# Side-chain substitutions in a minibinder for an LTXXQ motif protein

The target is an LTXXQ motif family protein from Burkholderiaceae: MTVATHDQVDTRISGLHTRLQITAAQEDLWQKVAQVMRDNAGTMDSLRQTRASHANSMSAVDDLKSYGQIADAHADGIRKLTSAFQALYDSMSDVQKKNADLIFQTDHHHSAKKG

The starting design is a 94-residue minibinder: SPSSRSALAFLLDLGLLPVFADDAQRRYQRSGGRDPEARRALRRLLRRFFERYAGRRASEEDIDRFVRAILSAGSDEEFKAAMNRFADFVEENA

The site is mostly helical. Binder helix 1 runs from a hydrophobic patch around target Met37, Leu81 and Phe104, past target His74, toward target Arg51 and Tyr67. Binder helix 4 lies alongside, forming salt bridges with target Arg12, Asp45 and Arg48. All structures and effects on binding are computed rather than measured.

Each mutant is built on the best design so far and compared with it. Residues belong to the binder unless marked as the target's.

## 1. Leu11Met + Gly15Pro + Lys80Arg

Introducing Leu11Met + Gly15Pro + Lys80Arg is predicted to raise binding. Met11 keeps leucine's contacts with target Arg12 and Met37 and also reaches target Leu16. Where glycine only grazes target Met44, the Pro15 ring rests against target Ala41 and Met44. Arg80 preserves the salt bridge to target Asp45. Fuller nonpolar packing may explain the gain, although no single substitution can be credited. All three are carried forward.

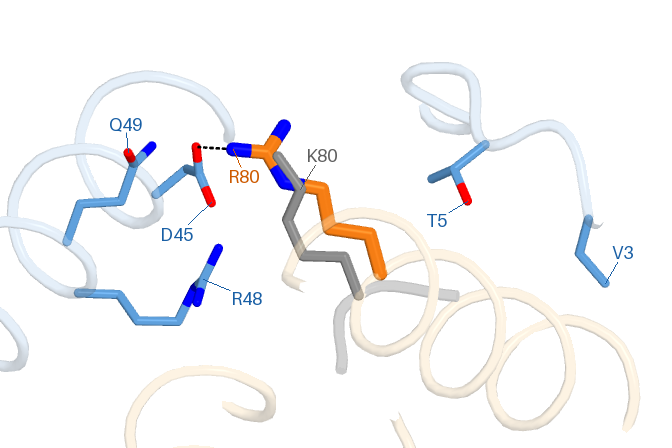
Lys80Arg near target Thr5, Asp45, Arg48 and Gln49, with the old side chain gray, the new one orange and target residues blue. These views use one predicted model apiece and draw its polar contacts as dashes; only those that persist from model to model count as bonds in the text.

## 2. Leu8Phe + Leu12Lys + Arg26Trp

The binder carrying Leu8Phe + Leu12Lys + Arg26Trp underperforms the best design so far in predicted binding. Phe8 adds contacts with target Leu16 and Met37, Trp26 trades target Ala52 for target Ala55 and Asn56, and the binder shifts in the site. Lys12 loses leucine's packing against target Ile78 and Leu81, a nonpolar surface that probably suits a charged side chain poorly.

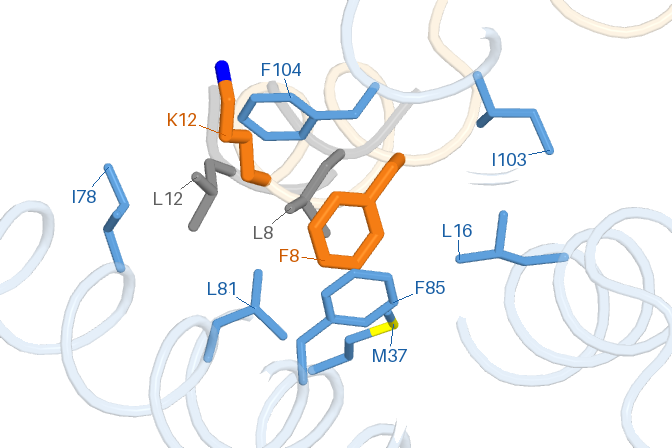
Leu8Phe and Leu12Lys near target Leu16, Met37, Ile78, Leu81, Phe85 and Phe104.

## 3. Val19Tyr + Arg26Val + Glu77Thr

The computed outcome of Val19Tyr + Arg26Val + Glu77Thr is a loss of binding. Tyr19 keeps valine's partners and adds hydrogen bonds to target Arg51, Ser66 and the backbone of target Tyr67. However, the short Val26 cannot reach target Ala52, and Met11 leaves target Leu16. Position 77 has no lasting contact in either form. The new bonds apparently fail to offset the other changes.

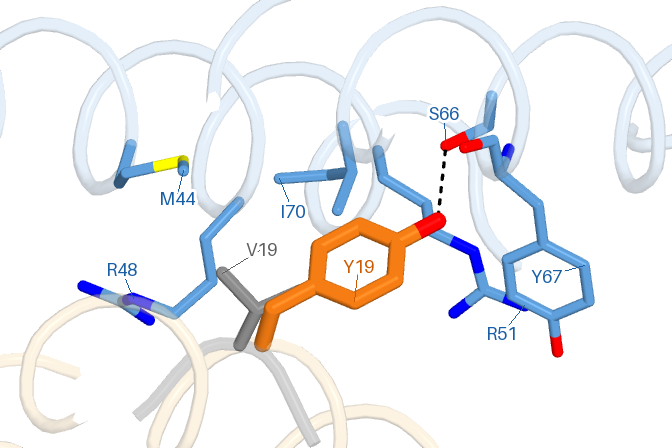
Val19Tyr among target Arg48, Arg51, Ser66, Tyr67 and Ile70.

## 4. Asp22Glu + Phe79Tyr

Asp22Glu + Phe79Tyr is predicted to leave binding essentially unchanged. Both substitutions conserve the chemistry facing target Arg48: Glu22 still offers a carboxylate for the salt bridge, and Tyr79 still lays an aromatic side chain against the arginine. With no clear gain, neither is kept.

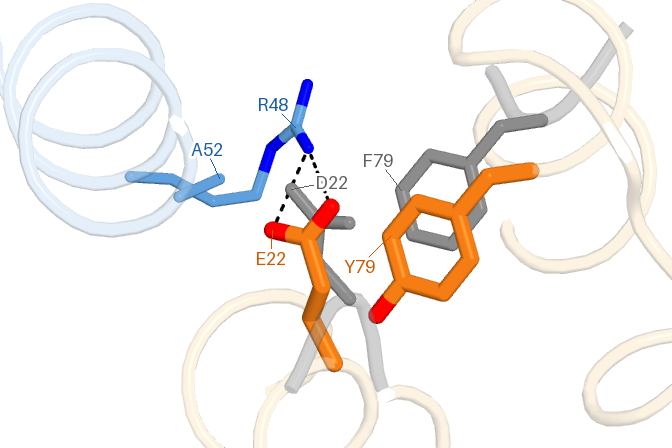
Asp22Glu and Phe79Tyr beside target Arg48 and Ala52.

## 5. Arg5Glu + Asp76Tyr

The Arg5Glu + Asp76Tyr mutant is modelled to bind less strongly than the best design so far. Position 5, in the N-terminal loop, remains peripheral. Tyr76 replaces a salt bridge to target Arg48 with packing and hydrogen bonding. Meanwhile, Phe79 loses that arginine and Arg80 loses its salt bridge to target Asp45, suggesting that the bulky ring disturbs its neighbors on helix 4.

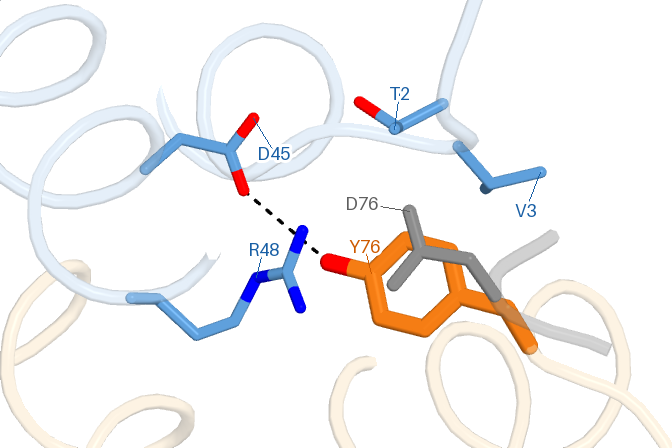
Asp76Tyr near target Thr2, Val3, Asp45 and Arg48.

## 6. Asp13Glu + Pro15Phe + Phe79Tyr

If Asp13Glu + Pro15Phe + Phe79Tyr is applied, predicted binding falls sharply. Glu13 retains the charge but loses the hydrogen bond to target His74. Phe15 extends beyond proline's footprint to target Met37 and Asn40, and may be too large for close helix packing. Tyr79 stays against target Arg48 and is tolerated in mutant 4, so positions 13 and 15 are the likelier causes.

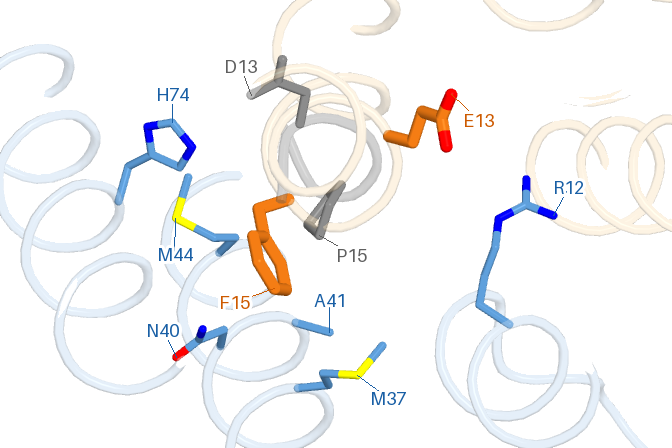
Pro15Phe and Asp13Glu near target Met37, Asn40, Ala41, Met44 and His74.

## 7. Pro2Ser + Pro18Ser

Introducing Pro2Ser + Pro18Ser is expected to raise binding. Direct contacts do not explain this: before and after, position 2 has no steady partner and position 18 only brushes target Arg48. Elsewhere, Asn84 gains a hydrogen bond to target Arg12, Ser6 loses one to the backbone of target Phe104, and Met11 leaves target Leu16. Proline lacks a backbone NH, so replacing Pro18 may relax helix 1. Both serines are carried forward.

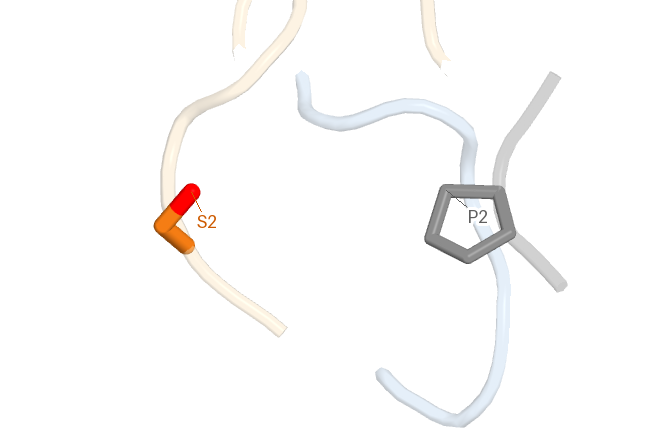
Pro2Ser, with the old binder laid onto the new pose and no target residue near enough to draw.

## 8. Arg5Thr + Ala87Gln

With Arg5Thr + Ala87Gln, the binder falls short of the best design so far in computed binding. Thr5, like arginine, only skims the target. Gln87 forms a hydrogen bond to target Arg12, which alanine scarcely reaches, but Asn84 loses its own bonds to that residue. The two amides may compete for one partner.

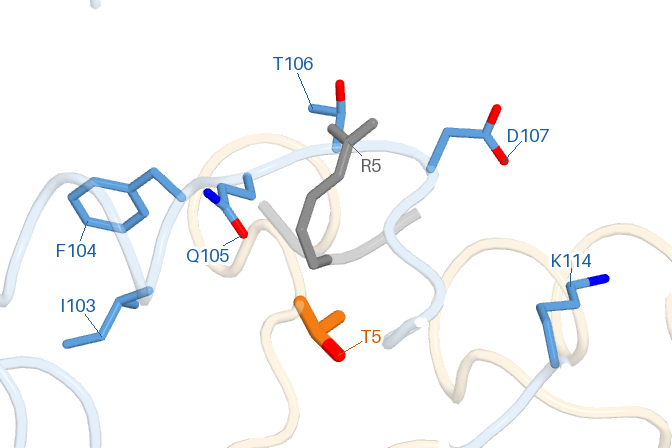
Arg5Thr near target Ile103, Phe104, Gln105 and Thr106.

## 9. Leu12Val + Asp13Gln + Phe79Asp

The predicted outcome of Leu12Val + Asp13Gln + Phe79Asp is a large loss of binding. The shorter Val12 keeps target Ile78 but gives up target Gly77 and Leu81. Its backbone bonds to target His74, while Gln13 loses aspartate's bond there. Asp79, despite its complementary charge, fails to replace the ring's contact with target Arg48. Each loss could contribute.

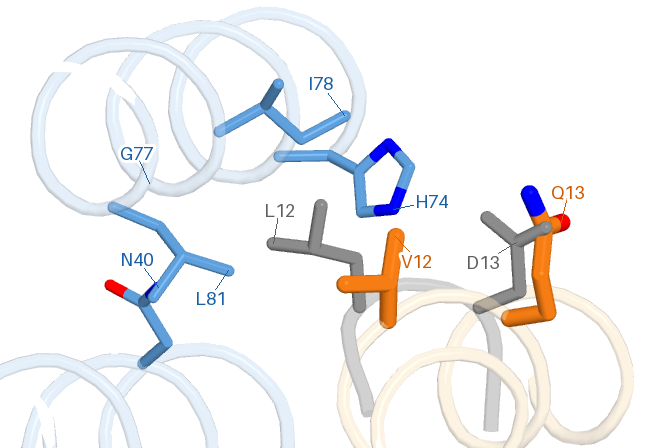
Leu12Val and Asp13Gln near target His74, Gly77, Ile78 and Leu81.

## 10. Arg5Thr + Asp23Arg + Arg30Trp

Arg5Thr + Asp23Arg + Arg30Trp is predicted to weaken binding greatly. Asp23 forms a salt bridge with target Arg51, whereas Arg23 puts a positive charge beside it, and the repulsion plausibly outweighs new contacts with target Tyr67. Trp30 exchanges a hydrogen bond to target Asn56 for packing, and Thr5 stays marginal.

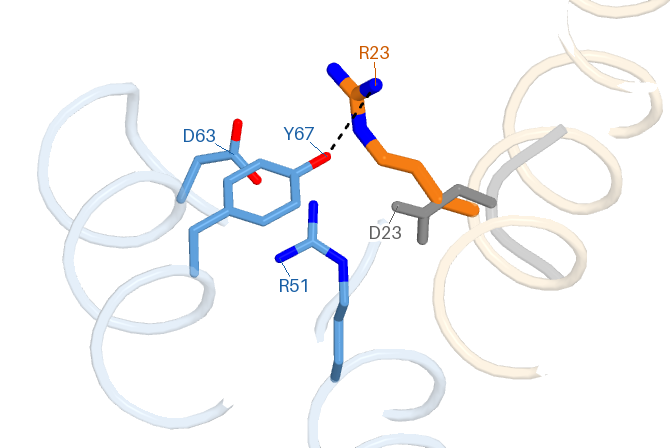
Asp23Arg beside target Arg51, Asp63 and Tyr67.

## 11. Met11Leu + Val19Leu + Arg30Thr

The Met11Leu + Val19Leu + Arg30Thr mutant is computed to bind less strongly than the best design so far. Leu11 touches the same residues as methionine, and Leu19 swaps target Met44 for target Leu47 and Ile70. The clearest loss is the hydrogen bond to target Asn56, which Thr30 is probably too short to make.

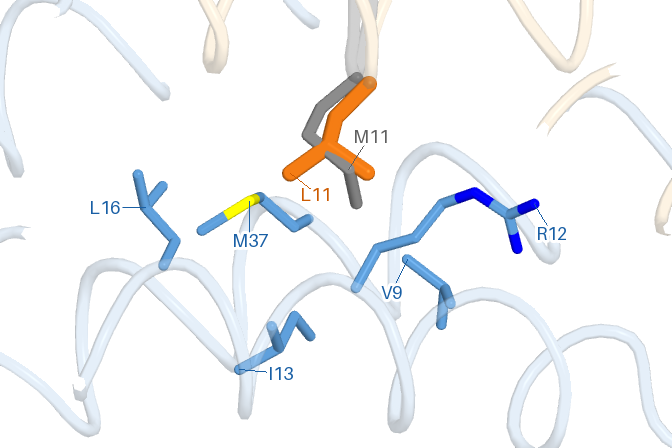
Met11Leu near target Val9, Arg12, Ile13, Leu16 and Met37.

## 12. Leu12Phe + Asp23Glu + Asp76Ser

If Leu12Phe + Asp23Glu + Asp76Ser is applied, modelled binding drops steeply. Phe12 leaves target Ile78 and spreads toward target Val36, Met37 and Asn40, suggesting that shape matters here as well as hydrophobicity. Glu23 keeps the salt bridge to target Arg51 but approaches the like charge of target Asp63. Ser76 reduces the salt bridge with target Arg48 to a hydrogen bond.

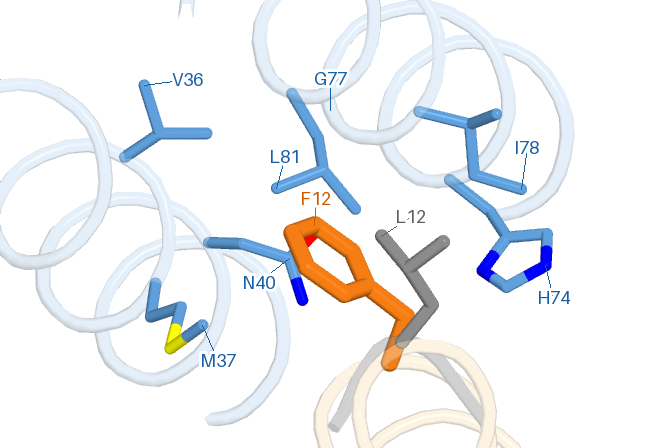
Leu12Phe among target Val36, Met37, Asn40, Gly77, Ile78 and Leu81.

## 13. Met11Trp + Asp23Trp + Arg80Phe

Introducing Met11Trp + Asp23Trp + Arg80Phe is predicted to lower binding. Each aromatic finds new packing: Trp11 with target Leu16, Trp23 with target Tyr67 and Ile70, and Phe80 with target Ala4. However, the salt bridges to target Arg51 and Asp45 disappear, and Ser6, Leu8 and Phe79 all lose packing. Bulk seems a poor exchange for paired charges.

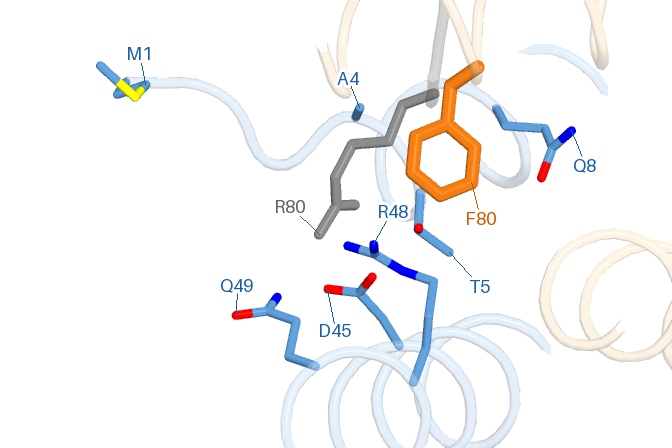
Arg80Phe near target Met1, Ala4, Thr5, Asp45 and Arg48.

## 14. Arg5Phe + Asp76Gln

The binder carrying Arg5Phe + Asp76Gln roughly matches the best design so far in predicted binding. Phe5 remains at the fringe, and Gln76 holds target Arg48 by a hydrogen bond instead of a salt bridge, so a charge at position 76 appears dispensable. Asp13 also loses its bond to target His74, which cautions against blaming that bond alone in mutants 6 and 9. Neither substitution is kept.

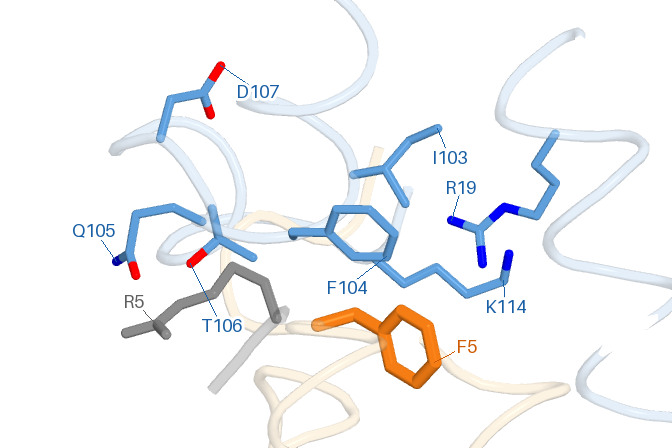
Arg5Phe near target Arg19, Ile103, Phe104 and Gln105.

## 15. Leu12Asn + Asn84Gln

The expected outcome of Leu12Asn + Asn84Gln is a loss of binding. Gln84 still engages target Gln8 and Arg12. Asn12 hydrogen bonds to target Asn40 but abandons target Gly77, Ile78 and Leu81, and this lost nonpolar packing is the likelier cause.

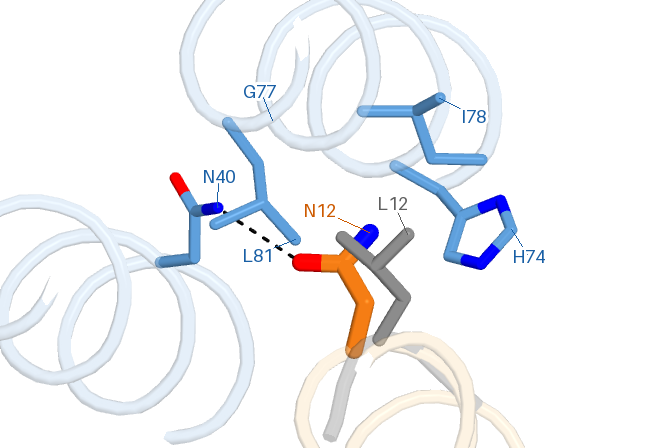
Leu12Asn near target Asn40, Gly77, Ile78 and Leu81.

## 16. Arg5Lys + Phe10Arg + Val19Thr

Arg5Lys + Phe10Arg + Val19Thr is predicted to weaken binding severely, even though Lys5 gains backbone hydrogen bonds to target Ile103 and Gln105. Arg10 loses phenylalanine's glancing contact with target Arg12, and Thr19 moves from target Met44 and Arg48 to target Ile70. Added polarity at both positions may be unfavorable, but the contacts do not explain so large a drop.

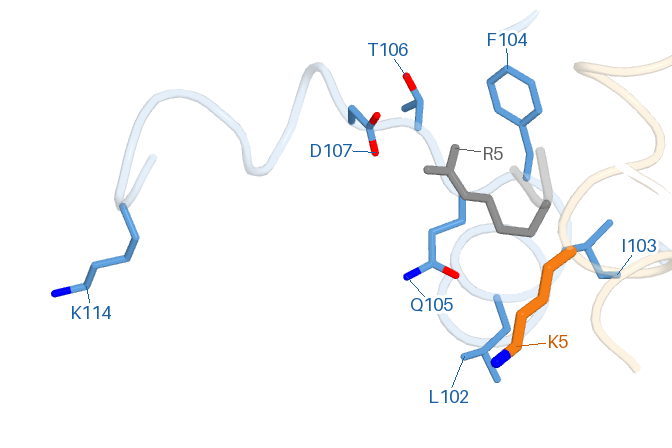
Arg5Lys beside target Leu102, Ile103, Phe104 and Gln105.

## 17. Phe79Gln + Ala81Val

The Phe79Gln + Ala81Val mutant is modelled to bind far less strongly than the best design so far. Gln79 loses the packing against target Arg48, while Val81 gains only a faint contact with target Ala4. Taken with mutants 4 and 9, this suggests that position 79 needs its ring, although valine could also unsettle helix 4.

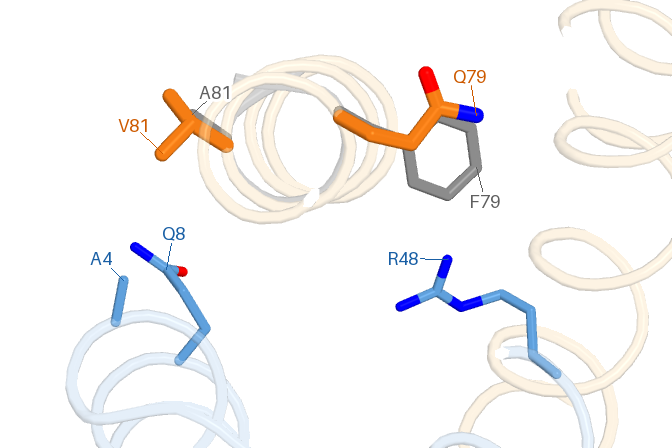
Ala81Val and Phe79Gln near target Ala4, Gln8 and Arg48.

## 18. Asp13Leu + Asp23Leu

If Asp13Leu + Asp23Leu is applied, predicted binding goes down markedly. The mutant cannot be placed reliably on the target, so its contacts are unknown. Leucine can reproduce neither the hydrogen bond from Asp13 to target His74 nor the salt bridge from Asp23 to target Arg51, which together may help position helix 1.

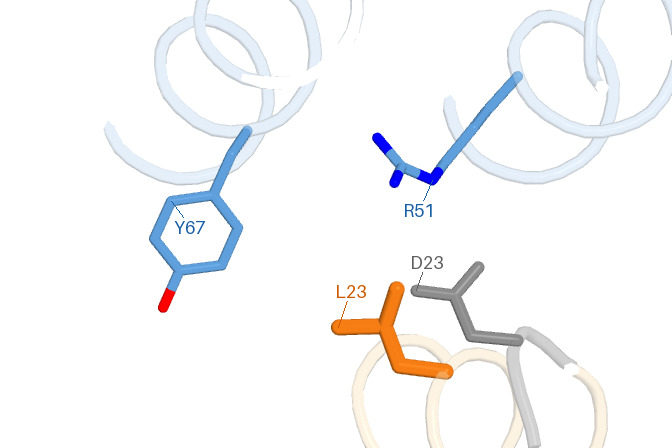
Asp23Leu near target Arg51 and Tyr67.

## The resulting design

The best design overall is mutant 7, which differs from the start by Pro2Ser + Leu11Met + Gly15Pro + Pro18Ser + Lys80Arg. Its predicted binding is far better than that of the starting design, and its interface is modelled with confidence.

Its sequence is: SSSSRSALAFMLDLPLLSVFADDAQRRYQRSGGRDPEARRALRRLLRRFFERYAGRRASEEDIDRFVRAILSAGSDEEFRAAMNRFADFVEENA

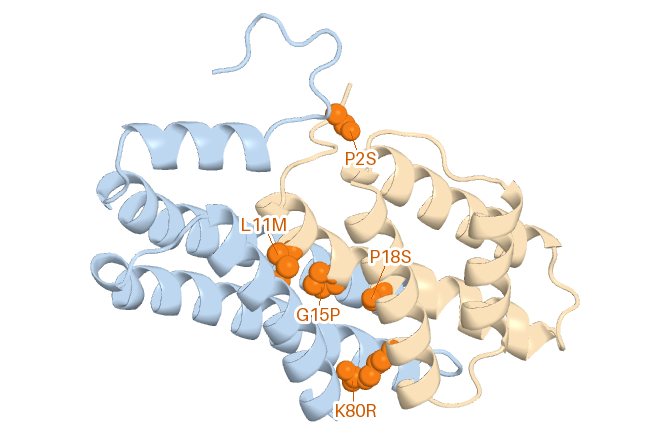
The final complex, with the target pale blue, the binder pale orange and side chains that differ from the start as orange spheres.

## What this target wants from a binder

Because every mutant combines substitutions, preferences at single positions are inferences. Along helix 1, the predictions favor moderately sized nonpolar side chains: Leu8 against target Leu81, Phe85 and Phe104, Met11 against target Met37, and Pro15 and Val19 around target Met44. Leu12, against target Gly77, Ile78 and Leu81, has the most consistent support, since every mutant replacing it fares worse.

Around this core, the predictions favor complementary polar groups. Asp13 faces target His74, Asp23 target Arg51, Arg30 target Asn56 and Arg80 target Asp45, while Asn84, Asp88 and Glu91 surround target Arg12. Target Arg48 is best met by an aromatic ring at position 79, an acid at 22, and aspartate or glutamine at 76.

The predictions disfavor resizing Leu12 or making it polar, replacing Asp13 or Asp23 even with glutamate, removing the ring at position 79, and trading salt bridges for bulky aromatics, even when those rings touch more of the target.